The site on this bacterial transposase zinc-ribbon domain-containing protein poses a problem of mixed chemistry. Leucines and aromatic rings lie among arginines and glutamates, so a binder has to cover nonpolar surface without stranding the charges beside it.

The target sequence is: MSLVRENLLSRLNYTPYCGGECCKVMPRTSFNGSQFQCSSCGWVSRFEPEFIETYISRQEQLRKEQE

The starting minibinder, with 85 residues and three helices, is: SKEEEAILQKVANIAFKVLKNYEDEIRAKKRNGELISLKKYAEAVIEALRDIIDNVSDDFRKEVLSVIEDVVMTFIMEHPPLPPG

A model of the two together, with the target as the first chain:
Amino acid sequence: MSLVRENLLSRLNYTPYCGGECCKVMPRTSFNGSQFQCSSCGWVSRFEPEFIETYISRQEQLRKEQE
Amino acid sequence: SKEEEAILQKVANIAFKVLKNYEDEIRAKKRNGELISLKKYAEAVIEALRDIIDNVSDDFRKEVLSVIEDVVMTFIMEHPPLPPG
């Protein structure tokens, strides 16, 4: 894997912040298997399914490269 | 190779620059609960990089396109929604 790709893929480990309008904490979300969800206010991200499939694929690729 | 790594870095840099023009739109979609596409923004970056994409080898083109996709996904995920109001 190129250095450029390695750096980009490592940044994907940083999940998006909560987008809830009323969220006071605005934490990083957790991936629940289909979207990114805020444990503080219940906000759920709205990425297209193809986006999520690509994210999963890249996370798997990164995991295998680190073994 | 050293030459290939330099091209990939250039592609990534240009891709981020192109995506900056879409930052407010992406952040507004996150605020408004609109569905966020990978393909729309990847296509915009590909058009900006058409000359590079058309002038690399077929094998290397796959890596260039993968870098573009990785940049788009990273950019979209890193930016917070616009504040309310």

All structures and outcomes here come from computation, and none from experiment. Each design is compared with the parent, the best design up to that point, and every replacement is in the binder.

## Design 1: L35Q and M73Y

Binder L35, in a loop, rests against target R46 and E48, while M73 on helix 3 sits among target L12, F51, T54, Y55 and R58. With glutamine and tyrosine in their places, the design ranks far lower and is dropped. The complex cannot be modelled reliably. The tyrosine ring may be too bulky, but its effect cannot be separated from the glutamine's.

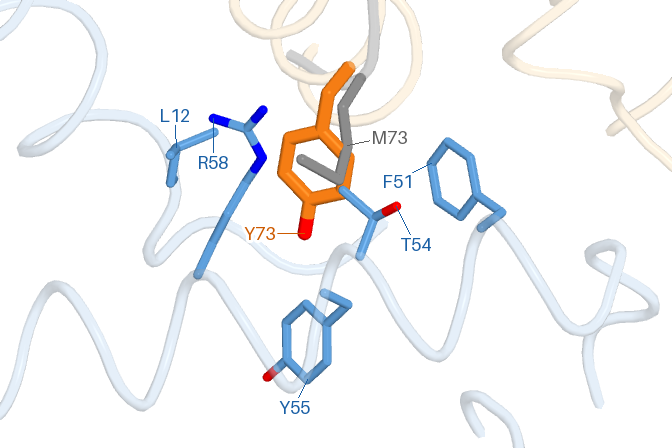
M73Y with target L12, F51, T54, Y55 and R58, showing the old side chain in gray, the new in orange and target residues in blue. These views use one predicted model apiece and draw its polar contacts as dashes; some don't hold up in repeat predictions, and the text doesn't count them.

## Design 2: T74V

T74, on binder helix 3, touches target R11. Valine here is predicted to boost binding, and the design becomes the parent. V74 keeps the R11 contact and also reaches target L8 and L12. Exchanging a hydroxyl for a methyl preserves the branched shape and probably suits these leucines better.

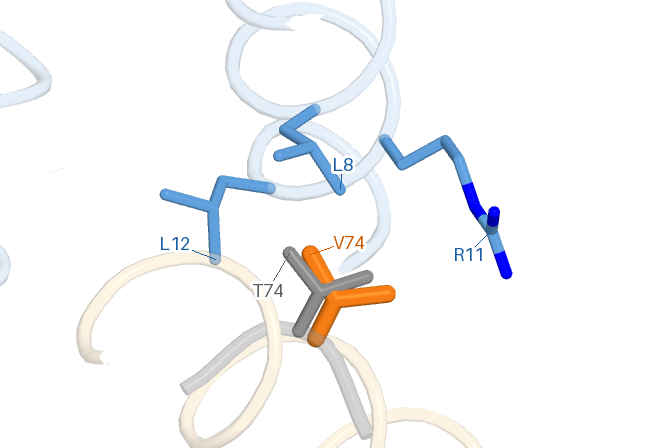
T74V with target L8, R11 and L12.

## Design 3: K30Q and S66L

Binder K30 on helix 1 grazes target P16, and S66 on helix 3 hydrogen-bonds to target R58. Replacing both leaves the ranking essentially unchanged, so the parent stays. Q30 remains peripheral, while L66 gives up the hydrogen bond and leans on target R5, perhaps an even trade.

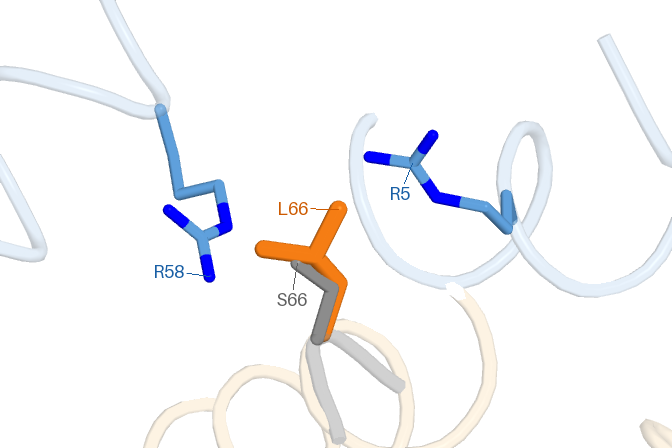
S66L with target R5 and R58.

## Design 4: Q9V and L35D

Binder Q9 on helix 1 meets target V4, and L35 lies against target R46 and E48. The design ranks level with the parent and is not kept. V9 hardly reaches V4. D35 forms a salt bridge with R46 but sits near the like charge of E48, so attraction and repulsion may cancel.

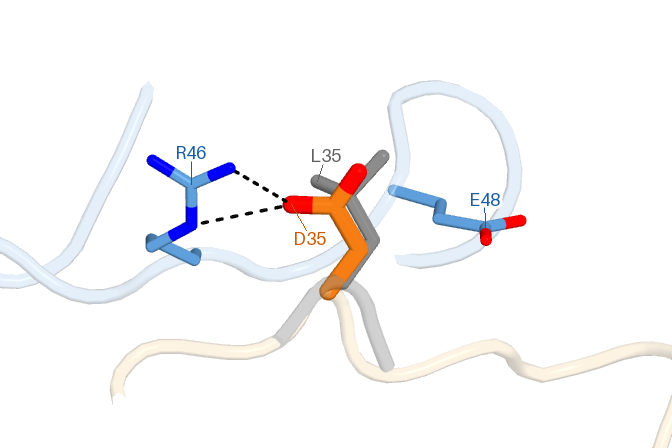
L35D with target R46 and E48.

## Design 5: P80K

P80, in the binder's tail, has no lasting contact with the target. Lysine makes no appreciable difference to the ranking, and proline stays. K80 reaches target Y17, a peripheral contact that appears to add little.

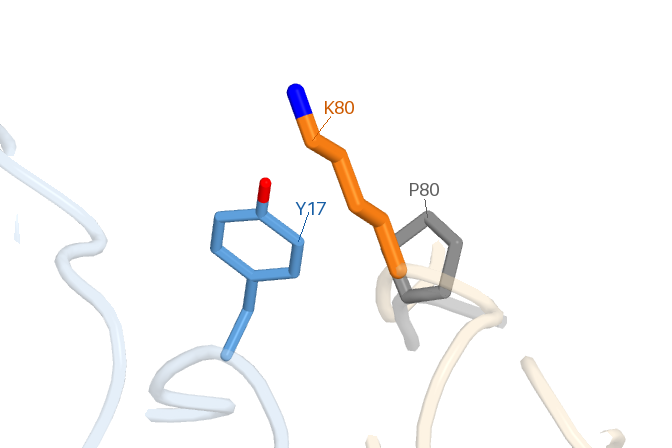
P80K with target Y17.

## Design 6: L8T

The binder's L8, on helix 1, rests on target V4. With threonine the design ranks about the same, and the parent is retained. The smaller side chain still touches V4, suggesting that this contact does not need a full leucine.

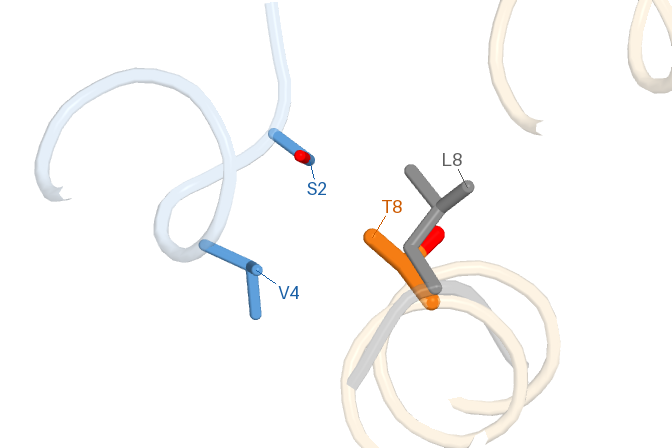
Binder L8T with target S2 and V4.

## Design 7: E5I and M73Y

Binder E5 on helix 1 hydrogen-bonds to target S2 and the backbone of L3 and V4, while M73 nestles among target L12, F51, T54 and Y55. The pair of replacements is predicted to diminish binding sharply and is discarded. Again no dependable binding mode emerges. Tyrosine 73 is the shared suspect, although isoleucine also cannot make the hydrogen bonds of E5.

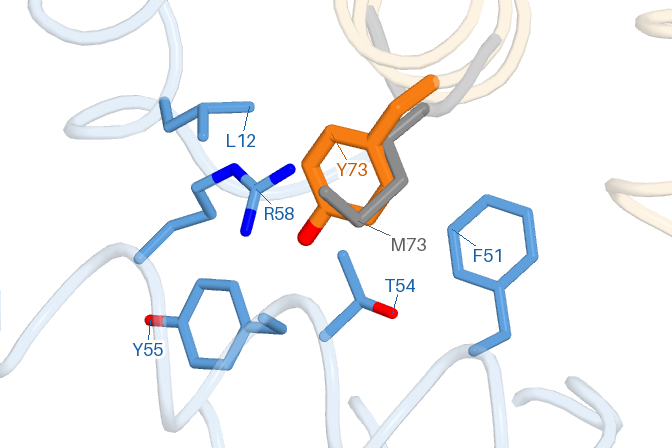
M73Y with target L12, F51, T54, Y55 and R58.

## Design 8: K10L and K39R

Binder K10 on helix 1 makes no consistent target contact, and K39 on helix 2 only brushes target E50. This design ranks higher, and both replacements carry forward. R39 forms a salt bridge with E50, while L10 stays out of the interface. Arginine's longer reach and broad charged group offer a likely explanation, though neither replacement is tested alone.

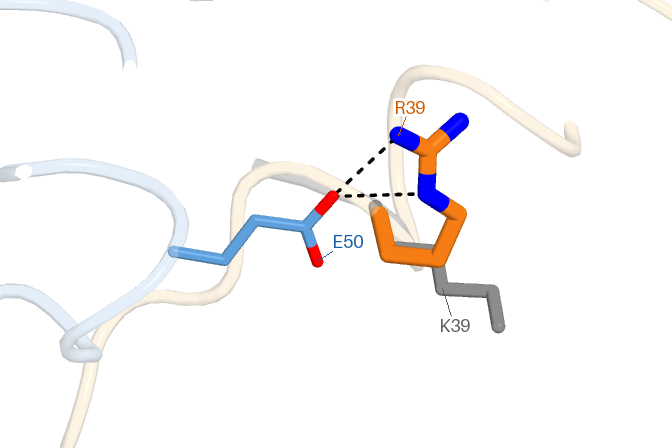
K39R with target E50.

## Design 9: D70L

D70, on binder helix 3, forms salt bridges with target R5 and R58 and touches target L8. Leucine ranks lower, so aspartate stays. L70 lies against target R5, L8, L9 and R58, but nonpolar contact apparently does not make up for removing the negative charge between the arginines.

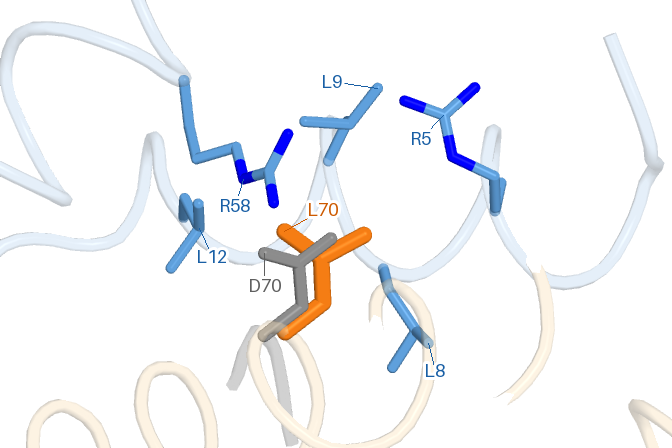
D70L with target R5, L8, L9, L12 and R58.

## Design 10: V71L

Next along the helix, binder V71 contacts target L8. Lengthening it to leucine is predicted to diminish binding, and the parent stands. L71 still meets that leucine, but binder F16 loses its contact with it, and binder V67 parts from target R5. The extra bulk may push its neighbours off the surface.

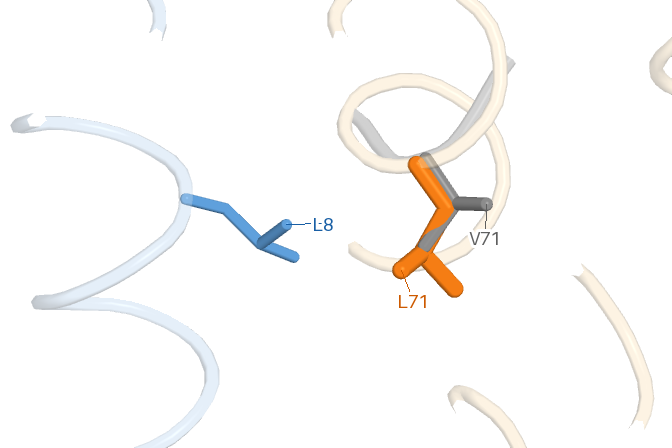
V71L with target L8.

## Design 11: L35F and D70G

Binder L35 lies along target R46 and E48, and D70 pairs with target R5 and R58. The double replacement ranks far lower and is set aside. F35 adds a contact with target F47, whereas G70 loses the salt bridges and scarcely reaches the target. Given design 9, the missing charge is a plausible cause, and glycine may also loosen the helix, but F35 could contribute.

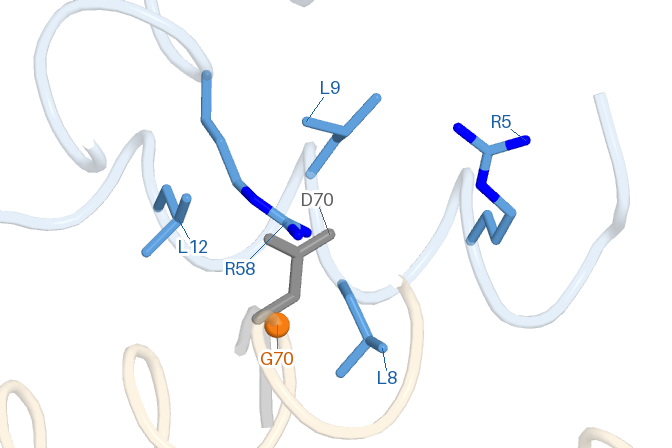
D70G with target R5, L8, L9, L12 and R58.

## Design 12: I76L

I76, on binder helix 3, sits against the rings of target F47 and F51. Its isomer leucine leaves predicted binding much as it was and is not adopted. L76 keeps F51 but loses F47, while binder M77 picks up target P16, which may compensate.

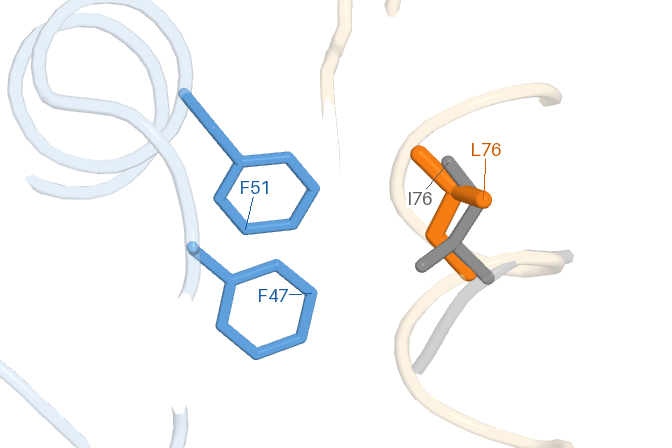
I76L with target F47 and F51.

## Design 13: E63T and V74D

On binder helix 3, E63 skims target S2 and R5, and V74 covers target L8, R11 and L12. Together the replacements are predicted to diminish binding greatly, and neither is kept. T63 has no persistent contact, D74 lies against target L8 and L9, and binder E5 loses its hold on target S2 and L3. Burying a carboxylate among leucines is probably costly, consistent with valine outranking threonine here.

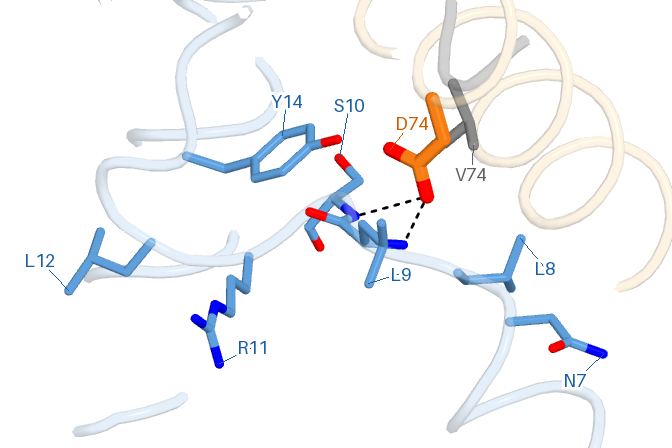
V74D with target L8, L9, R11, L12 and their neighbours.

## Design 14: E63I and E78D

Binder E63 is at the fringe of target S2 and R5, and E78, late in helix 3, forms a salt bridge with target R11. The ranking holds steady, and the parent remains. The shorter D78 still pairs with R11. I63 settles against R5 while binder D70 loses its salt bridge to that arginine, changes that may offset each other.

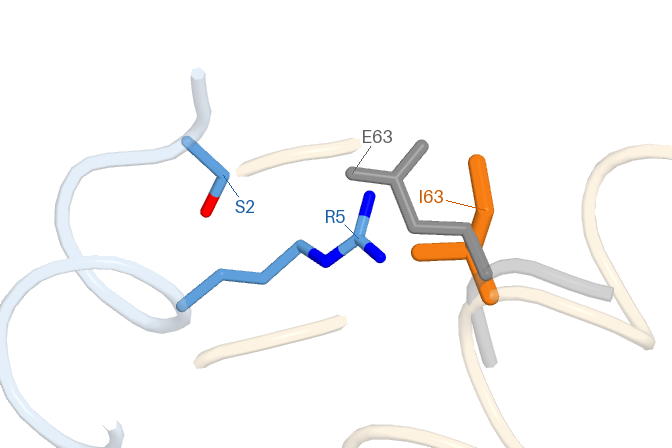
E63I with target S2 and R5.

## Design 15: L38Y and P81E

Binder L38 on helix 2 fits against target F51 and T54, and P81 in the tail rests on target G19. This design ranks far below the parent and goes no further. Y38 retains only F51, E81 leaves G19 to graze target Y17, and binder P84 loses target E21. An oversized ring, a displaced tail or both could be responsible.

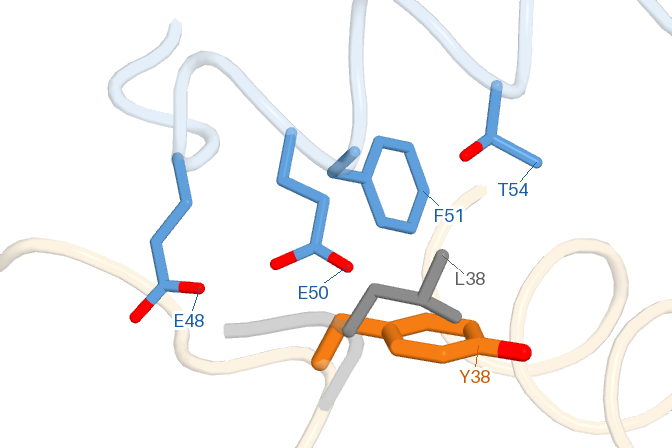
L38Y with target E48, E50, F51 and T54.

## Design 16: A6K and E23K

Neither A6 nor E23, both on binder helix 1, is in regular contact with the target. With lysine at each, the design ranks higher and becomes the parent. The lysines also stay clear of the target, and the only contact gained is between binder M77 and target P16. The contacts do not really explain this result.

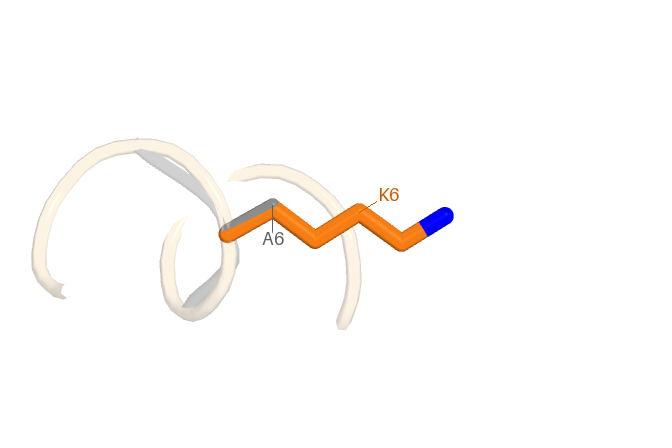
A6K, with no target residue close enough to be drawn.

## Design 17: P80K

Binder P80, still without a stable target contact, is again replaced with lysine, now in a parent carrying the changes from designs 8 and 16. This time the design ranks lower, and proline is retained. K80 touches target Y17 as before, so its contacts do not account for the difference. Another positive charge may be less welcome on a binder that has become more positive.

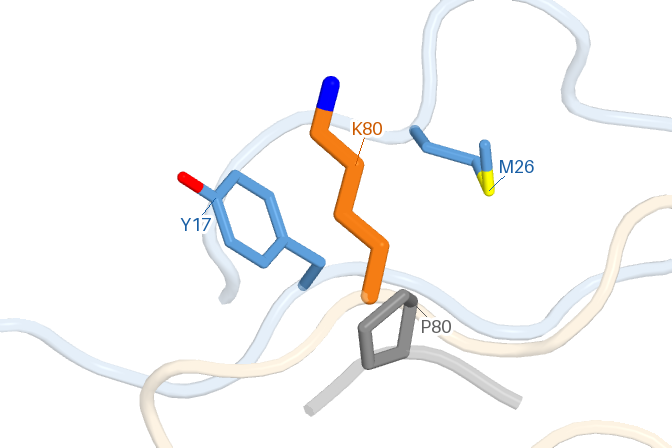
P80K with target Y17 and M26.

## Design 18: I36R and M73I

Binder I36, in the loop, pairs its backbone with those of target R46 and E48 and lays its side chain on target F47. Binder M73 contacts target L12, F51, T54 and Y55. Replacing both is predicted to diminish binding substantially, so the parent is kept. R36 loses F47 and brings a positive charge close to R46, while the shorter, branched I73 no longer reaches Y55. Either change could be costly.

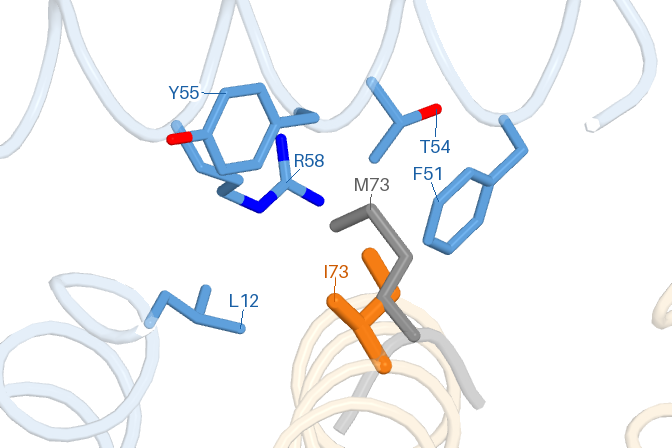
M73I with target L12, F51, T54, Y55 and R58.

## Design 19: E5L and L38N

Binder E5 hydrogen-bonds to the backbone of target L3 and V4, and L38 touches target F51 and T54. The design ranks much lower and is rejected. L5 merely rests on V4, without the hydrogen bonds, and N38 loses T54. Probably both are mismatched, with a nonpolar group facing backbone amides and a polar one facing an aromatic ring, but their shares are unknown.

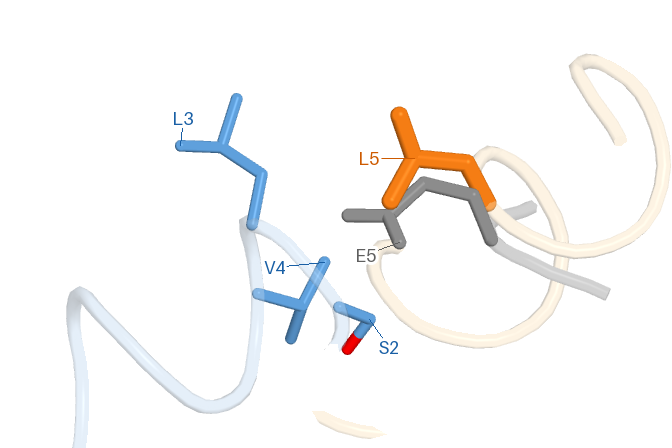
E5L with target S2, L3 and V4.

## The final design

Design 16 is the best overall and ranks far higher than the start, carrying A6K, K10L, E23K, K39R and T74V.

Its sequence is: SKEEEKILQLVANIAFKVLKNYKDEIRAKKRNGELISLRKYAEAVIEALRDIIDNVSDDFRKEVLSVIEDVVMVFIMEHPPLPPG

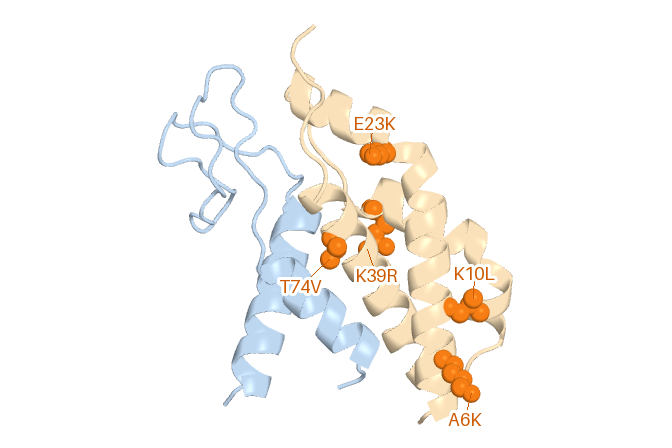
The whole final complex, with the target in pale blue, the binder in pale orange and side chains that differ from the start as orange spheres.

## What this target wants from a binder

The predictions favor a closely fitted nonpolar centre. Binder M73, I76 and M77 on helix 3, with L38 on helix 2, cover the aromatic patch around target F51, while binder F16, V71 and V74 meet target L8 or L12. Single replacements support valine over threonine at 74 and over leucine at 71, whereas 76 accepts leucine. In the loop, binder I36 adds backbone pairing and a nonpolar contact with target F47.

Around this centre, they favor complementary polar groups. The clearest case is binder D70 between target R5 and R58. The best design also has acids at 69 and 78 for target R58 and R11, arginine at 39 for target E50, and glutamate at 5 for the backbone at the start of the target's first helix. Binder positions 8, 9, 30 and 66 appear more forgiving.

The predictions argue against removing the charge at 70 or enlarging 71, and lysine at 80 is neutral at best. On the weaker evidence of paired replacements, they also disfavor tyrosine or isoleucine at 73, aspartate at 74, arginine at 36, tyrosine or asparagine at 38, and nonpolar side chains at 5.